A binder at this site must grip a largely helical surface on which nonpolar side chains lie among acids, bases and amides. Covering the nonpolar groups is generally favorable, but any polar group buried along with them loses water and needs a new partner. The target is a crAss001_48 related protein from Fibrobacter, possibly one domain of it, and the binder is a nanobody of 126 residues.

Target sequence: MEETKVNNELRAPTDIQVVAKVRSNTMVVCELAYERDTTSQMLTKLKKAIEADPKAVSAHHKDLWRKQAKAMQEYVDVLGERIKDLIDNG

Starting binder sequence: QVQLVESGGGLVQAGDSLRLSCAASGRTDLLSAMAWFRQAPGKEREFVAAIFLEDGETYYADSVRGRFTISKDNAKNTVNLRMNSLKSEDTAIYYCAAGVILSKDFLYNDNMYDYWGQGTQVTVSS

The two are predicted to dock like this:
């Protein structure tokens, strides 16, 4: 339809649109899951650094690590909520 | 939406076997993994076992390896946990969970699972 003019009663647009919508939702869910997984890996490493509590790092910078970890955890949680919403309501 | 319903819990003696089932319904076509977690009174929820739904590959916590078996029944859209050689420390509420998980390294992380059942109690008396 491209051209489409028509009297368009058909067809192909519906099949193509359905396929495109399904692929787009699946692709978005996979992209969100990849981002959540990657962010969780970085968060795990940051939590280990916080637990190690190294003397060479200033108290102020350690406070920034804790703020960063909180923000990353909230991001991971929201990515999970987006995945659930797309699956439920997609 | 996705709903998970566990069944099969109960009271058993140490050394006995028990089988838990988790039936999944709704829009399950995008889910990639299902898992069992458990929570004993006063403890944090802990990973028990997981299975990737596409290839059937399975993973277990060290405390249950060799005693528990997770499997899937594609015809019934059900995941099962067969628990052999039960011990008193296996006493807990067992939860079924499902989500989109792309790496085996995160099967143990309860944050990665978006859908949860209500839980079924398993009590192992000595």
């Amino acid at each position: 339809m491209e051209e489409t003019k028509v009297n368009n009663e058909l067809r192909a647009p519906t099949d193509i649109q359905v396929v495109a919508k399904v692929r787009s939702n699946t692709m978005v869910v996979c992209e969100l899951a990849y981002e959540r997984d990657t962010t969780s890996q970085m968060l795990t490493k940051l939590k280990k650094a916080i637990e190690a509590d190294p003397k060479a790092v200033s108290a102020h910078h350690k406070d920034l690590w804790r703020k960063q970890a909180k923000a990353m955890q909230e991001y991971v949680d929201v990515l999970g909520e987006r995945i659930k919403d797309l699956i439920d309501n997609g | 939406q996705v709903q998970l319903v566990e069944s099969g819990g109960g009271l058993v003696q140490a050394g006995d076997s028990l089988r838990l089932s988790c039936a999944a319904s709704g829009r399950t076509d995008l889910l990639s993994a299902m898992a069992w977690f458990r929570q004993a009174p006063g403890k944090e929820r802990e990973f028990v076992a997981a299975i990737f739904l596409e290839d059937g590959e399975t993973y277990y916590a060290d405390s249950v390896r060799g005693r528990f078996t997770i499997s899937k029944d594609n015809a019934k859209n059900t995941v099962n946990l067969r628990m052999n050689s039960l011990k008193s420390e296996d006493t807990a509420i067992y939860y079924c969970a499902a989500g989109v998980i792309l790496s085996k390294d995160f099967l143990y992380n309860d944050n990665m699972y978006d859908y949860w059942g209500q839980g079924t109690q398993v009590t192992v008396s000595s």

All structures and binding effects here come from computation, not from experiment. Numbering is sequential along each chain and follows no antibody scheme. Each mutant is made from the working design, the best sequence up to that point, by substitutions in the binder's CDR loops.

## Mutant 1: V100M

V100, in the binder's CDR3, packs against target V29, A33 and I83, and its backbone hydrogen-bonds to target R36. Compared with the working design, the V100M mutant is predicted to bind more weakly.

No reliable pose emerges, so its contacts are unknown. Methionine may be too long for the space that valine fills. V100 stays.

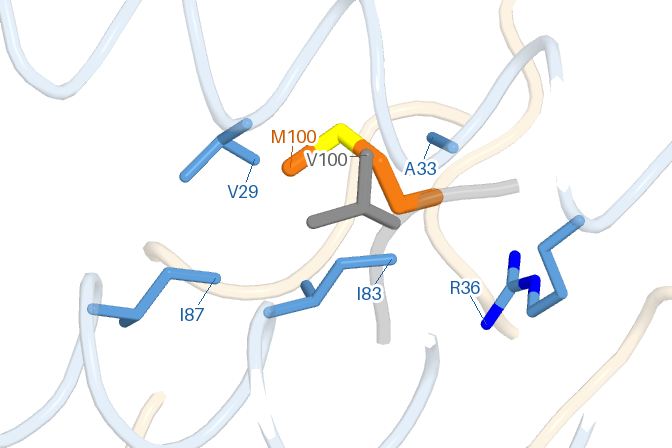
V100M near target V29, A33 and I83, with the old side chain gray, the new one orange and target residues blue. Throughout, dashed lines are the polar contacts of just the one model drawn; the text goes by what most predictions agree on, which may be fewer bonds.

## Mutant 2: L102V

Further along CDR3, L102 rests on target A33 and Y34. Introduce L102V and the result is a decline in predicted binding.

The mutant cannot be placed with confidence. Valine is shorter and branches nearer the backbone, so it may fail to reproduce leucine's fit. L102 is kept.

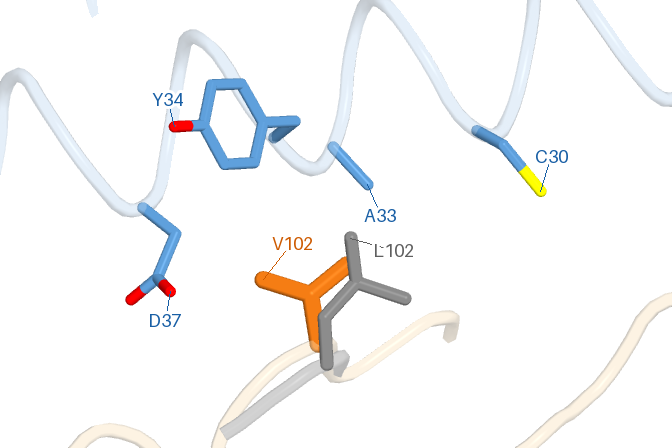
L102V laid onto the earlier pose, beside target A33 and Y34.

## Mutant 3: R27K, L30R, D114E

In CDR1, R27 contacts target I87, and L30 contacts target T26 and I87. In CDR3, D114 forms a salt bridge with target R36. With R27K, L30R and D114E, the binder is expected to hold the target less tightly.

The pose is uncertain. L30R would put a charge against nonpolar surface, but its effect cannot be separated from the others. None is adopted.

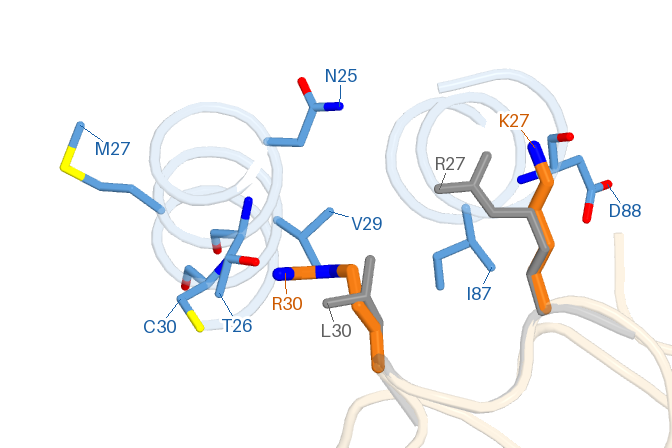
R27K and L30R laid onto the earlier pose, near target T26, V29 and I87.

## Mutant 4: S103I, F106K, Y115L

In CDR3, S103 only grazes target D37, while F106 lies across target D37, S40 and Q41. Binder Y115 packs against target K84, I87 and D88, hydrogen-bonding to D88 and the K84 backbone. For S103I, F106K and Y115L together, the prediction is worse than for the working design.

No dependable structure results. Leucine lacks tyrosine's hydrogen-bonding hydroxyl, which is one possible cost among several. The set is dropped.

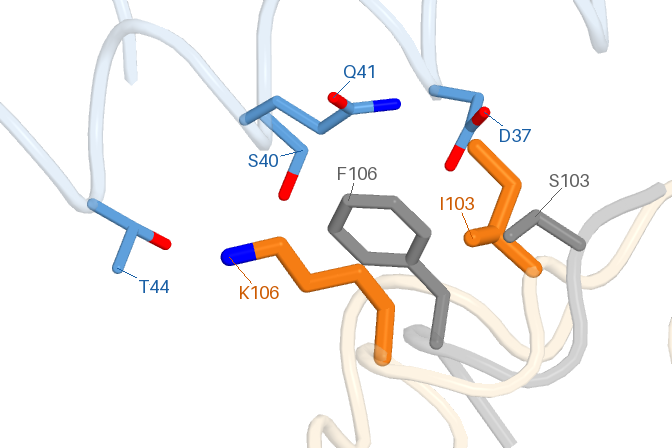
F106K and S103I with target D37, S40, Q41 and T44.

## Mutant 5: L30F, L102I, Y115R

Binder L30 touches target T26 and I87, binder L102 touches target A33 and Y34, and binder Y115 covers target K84, I87 and D88. Once L30F, L102I and Y115R are in the sequence, predicted affinity is lower.

The new contacts cannot be established. Reshaping these packing residues together may spoil the fit, though none can be singled out. The working design is unchanged.

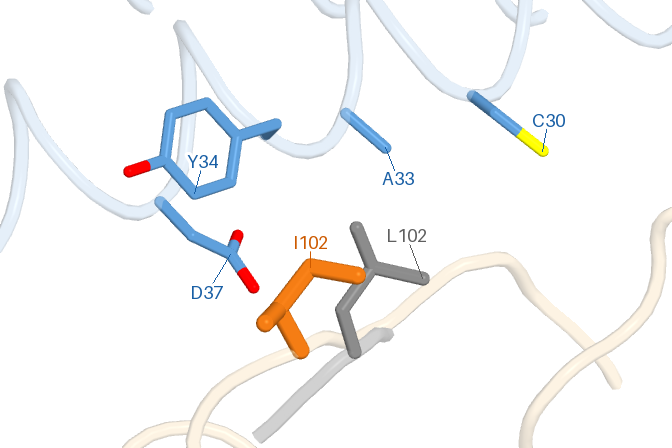
L102I beside target C30, A33, Y34 and D37.

## Mutant 6: N111D

N111 in CDR3 makes only glancing contact with target R36 and Q73. Against the working design, the N111D mutant is computed to be the weaker binder.

Its pose is unreliable. Aspartate is nearly the same size as asparagine, so charge is the likelier cause, perhaps through repulsion from target D77. The substitution is discarded.

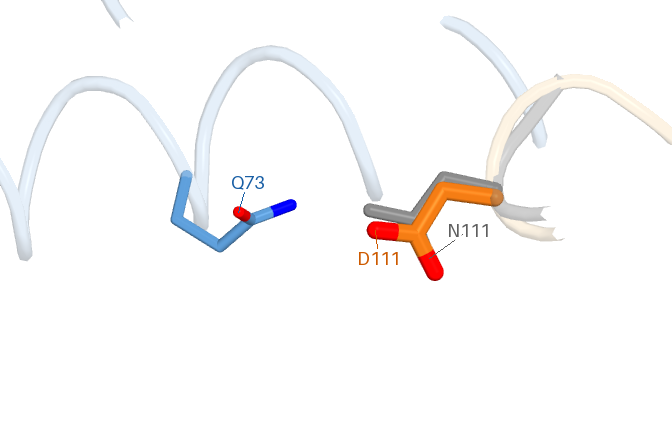
N111D laid onto the earlier pose, beside target Q73.

## Mutant 7: L31W, M112W, D114K

L31 in CDR1 just brushes target I87. In CDR3, M112 meets target R36 through packing and a backbone hydrogen bond, and D114 pairs with the same arginine. Introducing L31W, M112W and D114K brings a decline in modelled binding.

No trustworthy pose is found. The tryptophans may crowd the interface, or the lysine may repel target R36 and K84. All three are set aside.

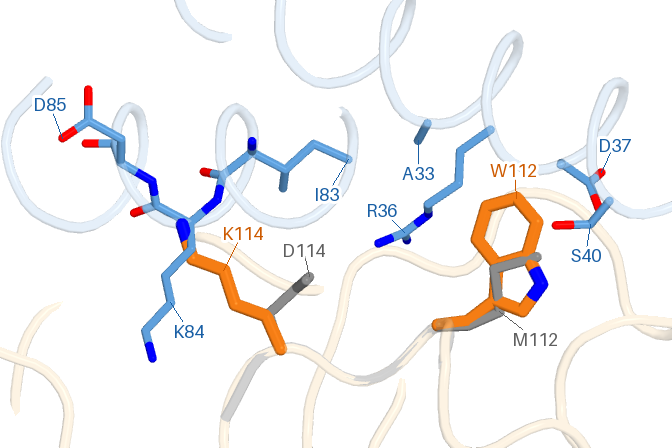
M112W and D114K laid onto the earlier pose, near target R36, D37 and K84.

## Mutant 8: N111R

Binder N111 still sits at the fringe of target R36 and Q73. With N111R, the binder is expected to hold the target more tightly.

R111 packs along target Q73 and forms a salt bridge with target D77. Arginine apparently has the reach and charge to use an acid that asparagine leaves unengaged, which also fits the decline with aspartate. N111R joins the working design.

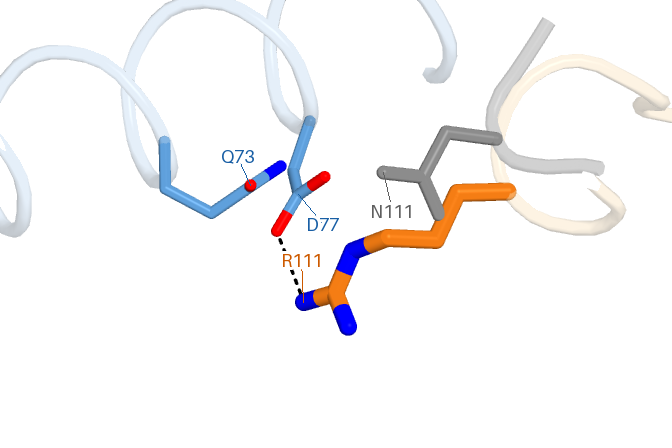
N111R with target Q73 and D77.

## Mutant 9: F106Q

The ring of binder F106 covers a polar patch made of target D37, S40 and Q41. For F106Q, the prediction is far better than for the working design.

Q106 still packs against target S40 and Q41 and now hydrogen-bonds to target S40 and T44. Elsewhere, target D37 gains a hydrogen bond from the binder's L102 backbone and packing from its M112, while binder Y115 loses its bond to the target K84 backbone. A flexible amide probably suits these hydroxyl groups better than a phenyl ring does, and may let the loop settle closer. F106Q is carried forward.

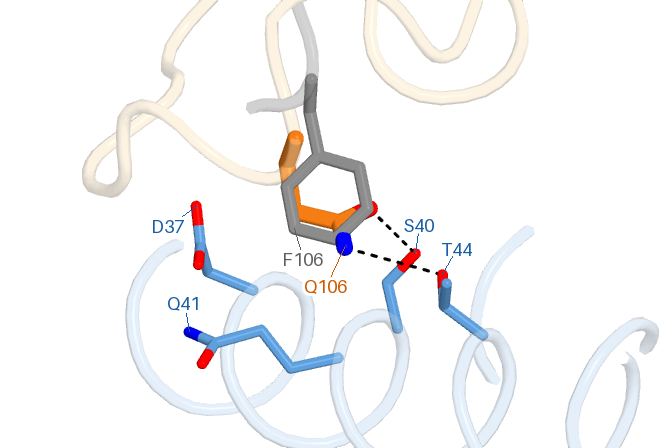
F106Q with target D37, S40, Q41 and T44.

## Mutant 10: L30Y, D114N, Y115T

Binder L30 now contacts target T26, V29 and I87. Binder D114 pairs with target R36 and touches K84, and binder Y115 covers target K84, I87 and D88, hydrogen-bonding to the last. Once L30Y, D114N and Y115T are in place, predicted affinity is much lower.

Y30 keeps leucine's contacts and adds a hydrogen bond to target T26. However, N114 loses the salt bridge, and T115 scarcely reaches target K84. These CDR3 losses probably outweigh any gain in CDR1, although their separate costs are unknown. The set is rejected.

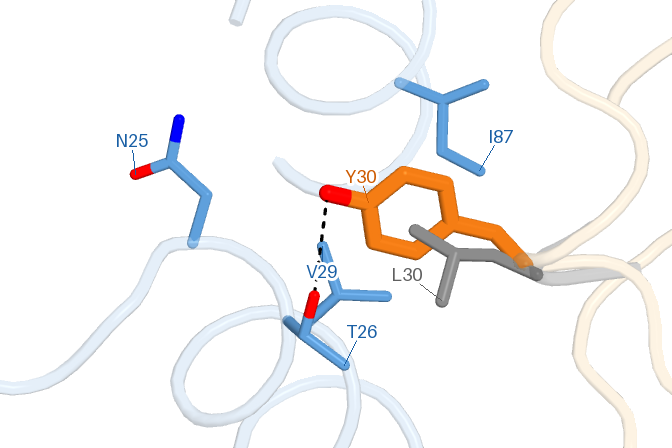
L30Y with target N25, T26, V29 and I87.

## Mutant 11: Q106H

Binder Q106 hydrogen-bonds to target S40 and T44 and packs against S40 and Q41. Relative to the working design, the Q106H mutant is predicted to bind far more weakly.

H106 retains the packing but directs its hydrogen bonding to target D37. Binder L102 and S103 each lose a hydrogen bond to that aspartate, and binder D114 loses its packing against target K84. Like phenylalanine, histidine may be too rigid to let its neighbors seat well. Q106 stays.

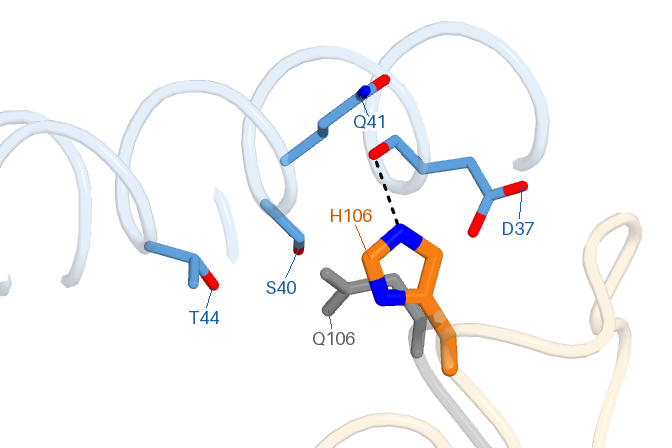
Q106H with target D37, S40, Q41 and T44.

## Mutant 12: V100E

In the working design, V100 rests on target A33, with its backbone hydrogen-bonded to target R36. Introduce V100E and predicted binding falls steeply.

There is no credible pose to inspect. Burying a carboxylate against nonpolar residues is probably costly, and glutamate, like methionine, is longer than valine. Both results suggest a compact hydrophobic site. V100 is retained.

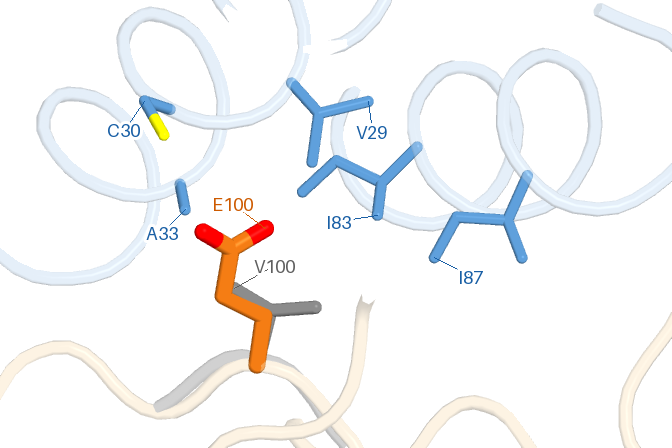
V100E laid onto the earlier pose, near target V29, A33 and I83.

## Mutant 13: S103L, K104S, D114L

In CDR3, S103 hydrogen-bonds to target D37 and Q41, K104 has no steady partner on the target, and D114 pairs with target R36 while touching K84. With S103L, K104S and D114L, the binder is expected to grip the target more firmly.

L103 keeps a backbone hydrogen bond to target D37 and packs against D37, T38 and Q41. L114 settles on target G80 and I83, while S104 makes no lasting contact. Binder V100 regains target I83, and binder D105 now packs against and hydrogen-bonds to target Q41. In exchange, the binder loses packing from L30 to target V29 and from L102 to target D37, along with the Q106 bond to target T44.

New nonpolar packing plausibly repays the lost polar interactions, since exposed salt bridges often contribute little. The credit belongs to the set, and all three substitutions enter the working design.

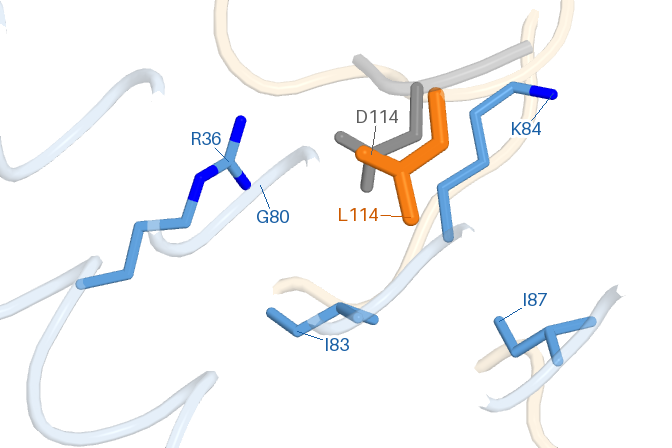
D114L with target R36, G80, I83 and K84.

## Mutant 14: L114T

Binder L114 lies over target G80 and I83. For L114T, the computed binding is worse than that of the working design.

T114 touches target K84 instead. Binder Y115 loses its packing against target K84 and D88, and binder Q106 its packing against target S40. Glycine leaves room on the helix surface that leucine can probably fill and the smaller, more polar threonine cannot. L114 remains.

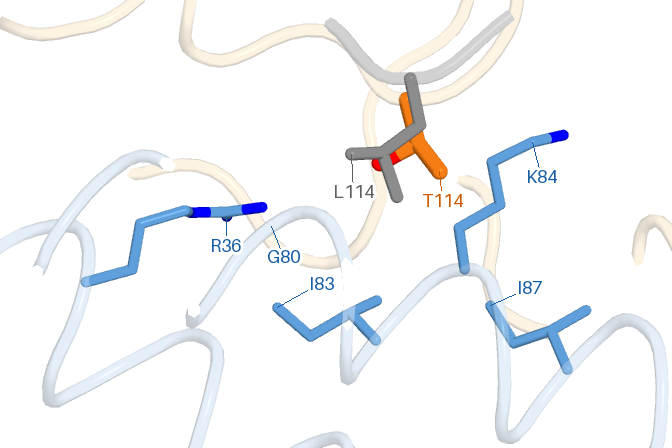
L114T with target G80, I83, K84 and I87.

## Mutant 15: M34T

M34, in the binder's CDR1, has no persistent contact with the target. Once M34T is in the sequence, predicted affinity is essentially unchanged.

Binder T34 also stays clear of the interface, which likely explains the result. The working design keeps methionine.

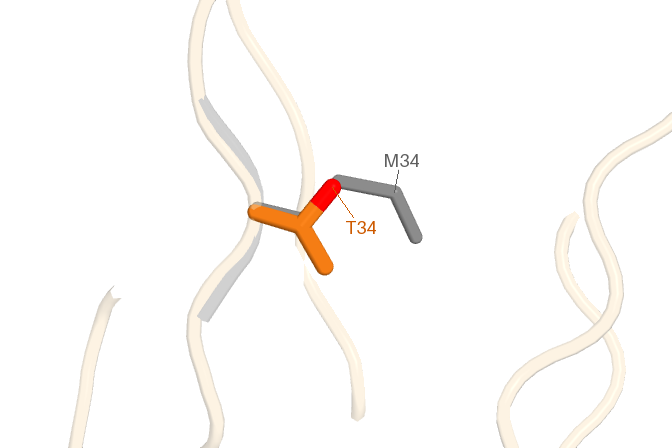
M34T with the old binder laid onto the new pose and no target residue near enough to draw.

## Mutant 16: E54D

E54, in the binder's CDR2, has no steady target partner. The E54D mutant and the working design are predicted to bind about equally well.

D54 keeps the charge and makes no lasting contact either, so shortening this side chain seems to matter little. It is not adopted.

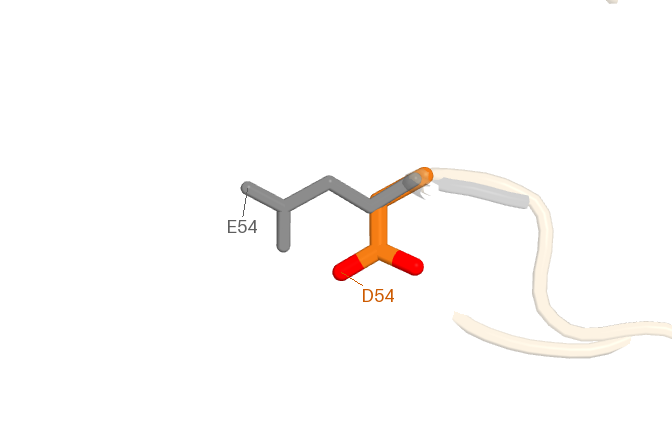
E54D, with no target residue near enough to draw.

## What the target asks of a binder

The best design is mutant 13, which carries S103L, K104S, F106Q, N111R and D114L. Its interface is modelled with confidence, and it is predicted to bind far better than the starting design.

Final binder sequence: QVQLVESGGGLVQAGDSLRLSCAASGRTDLLSAMAWFRQAPGKEREFVAAIFLEDGETYYADSVRGRFTISKDNAKNTVNLRMNSLKSEDTAIYYCAAGVILLSDQLYNDRMYLYWGQGTQVTVSS

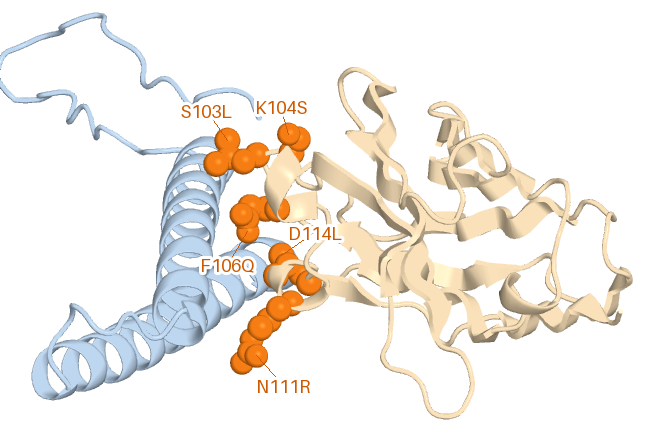
The final complex, with the target pale blue, the binder pale orange and the side chains that differ from the start as orange spheres.

The predictions favor an interface carried by CDR3, with aliphatic side chains of suitable size: valine at binder position 100 against target V29, A33 and I83, leucine at 102 against target A33 and Y34, and leucine at 114 over target G80 and I83. Leucine at 103 also packs well, though it is tested only in combination. On the polar surface, they favor glutamine at binder position 106 beside target S40 and Q41, and a long, positive side chain at 111 to reach target D77. Binder L30, M112 and Y115 appear worth keeping, but they too are changed only in groups.

The predictions argue against a longer or charged side chain at binder position 100, valine at 102, a phenyl or imidazole ring at 106, an acid at 111, and threonine in place of leucine at 114. The substitutions at binder positions 34 and 54, which lack steady target contact, offer no predicted gain.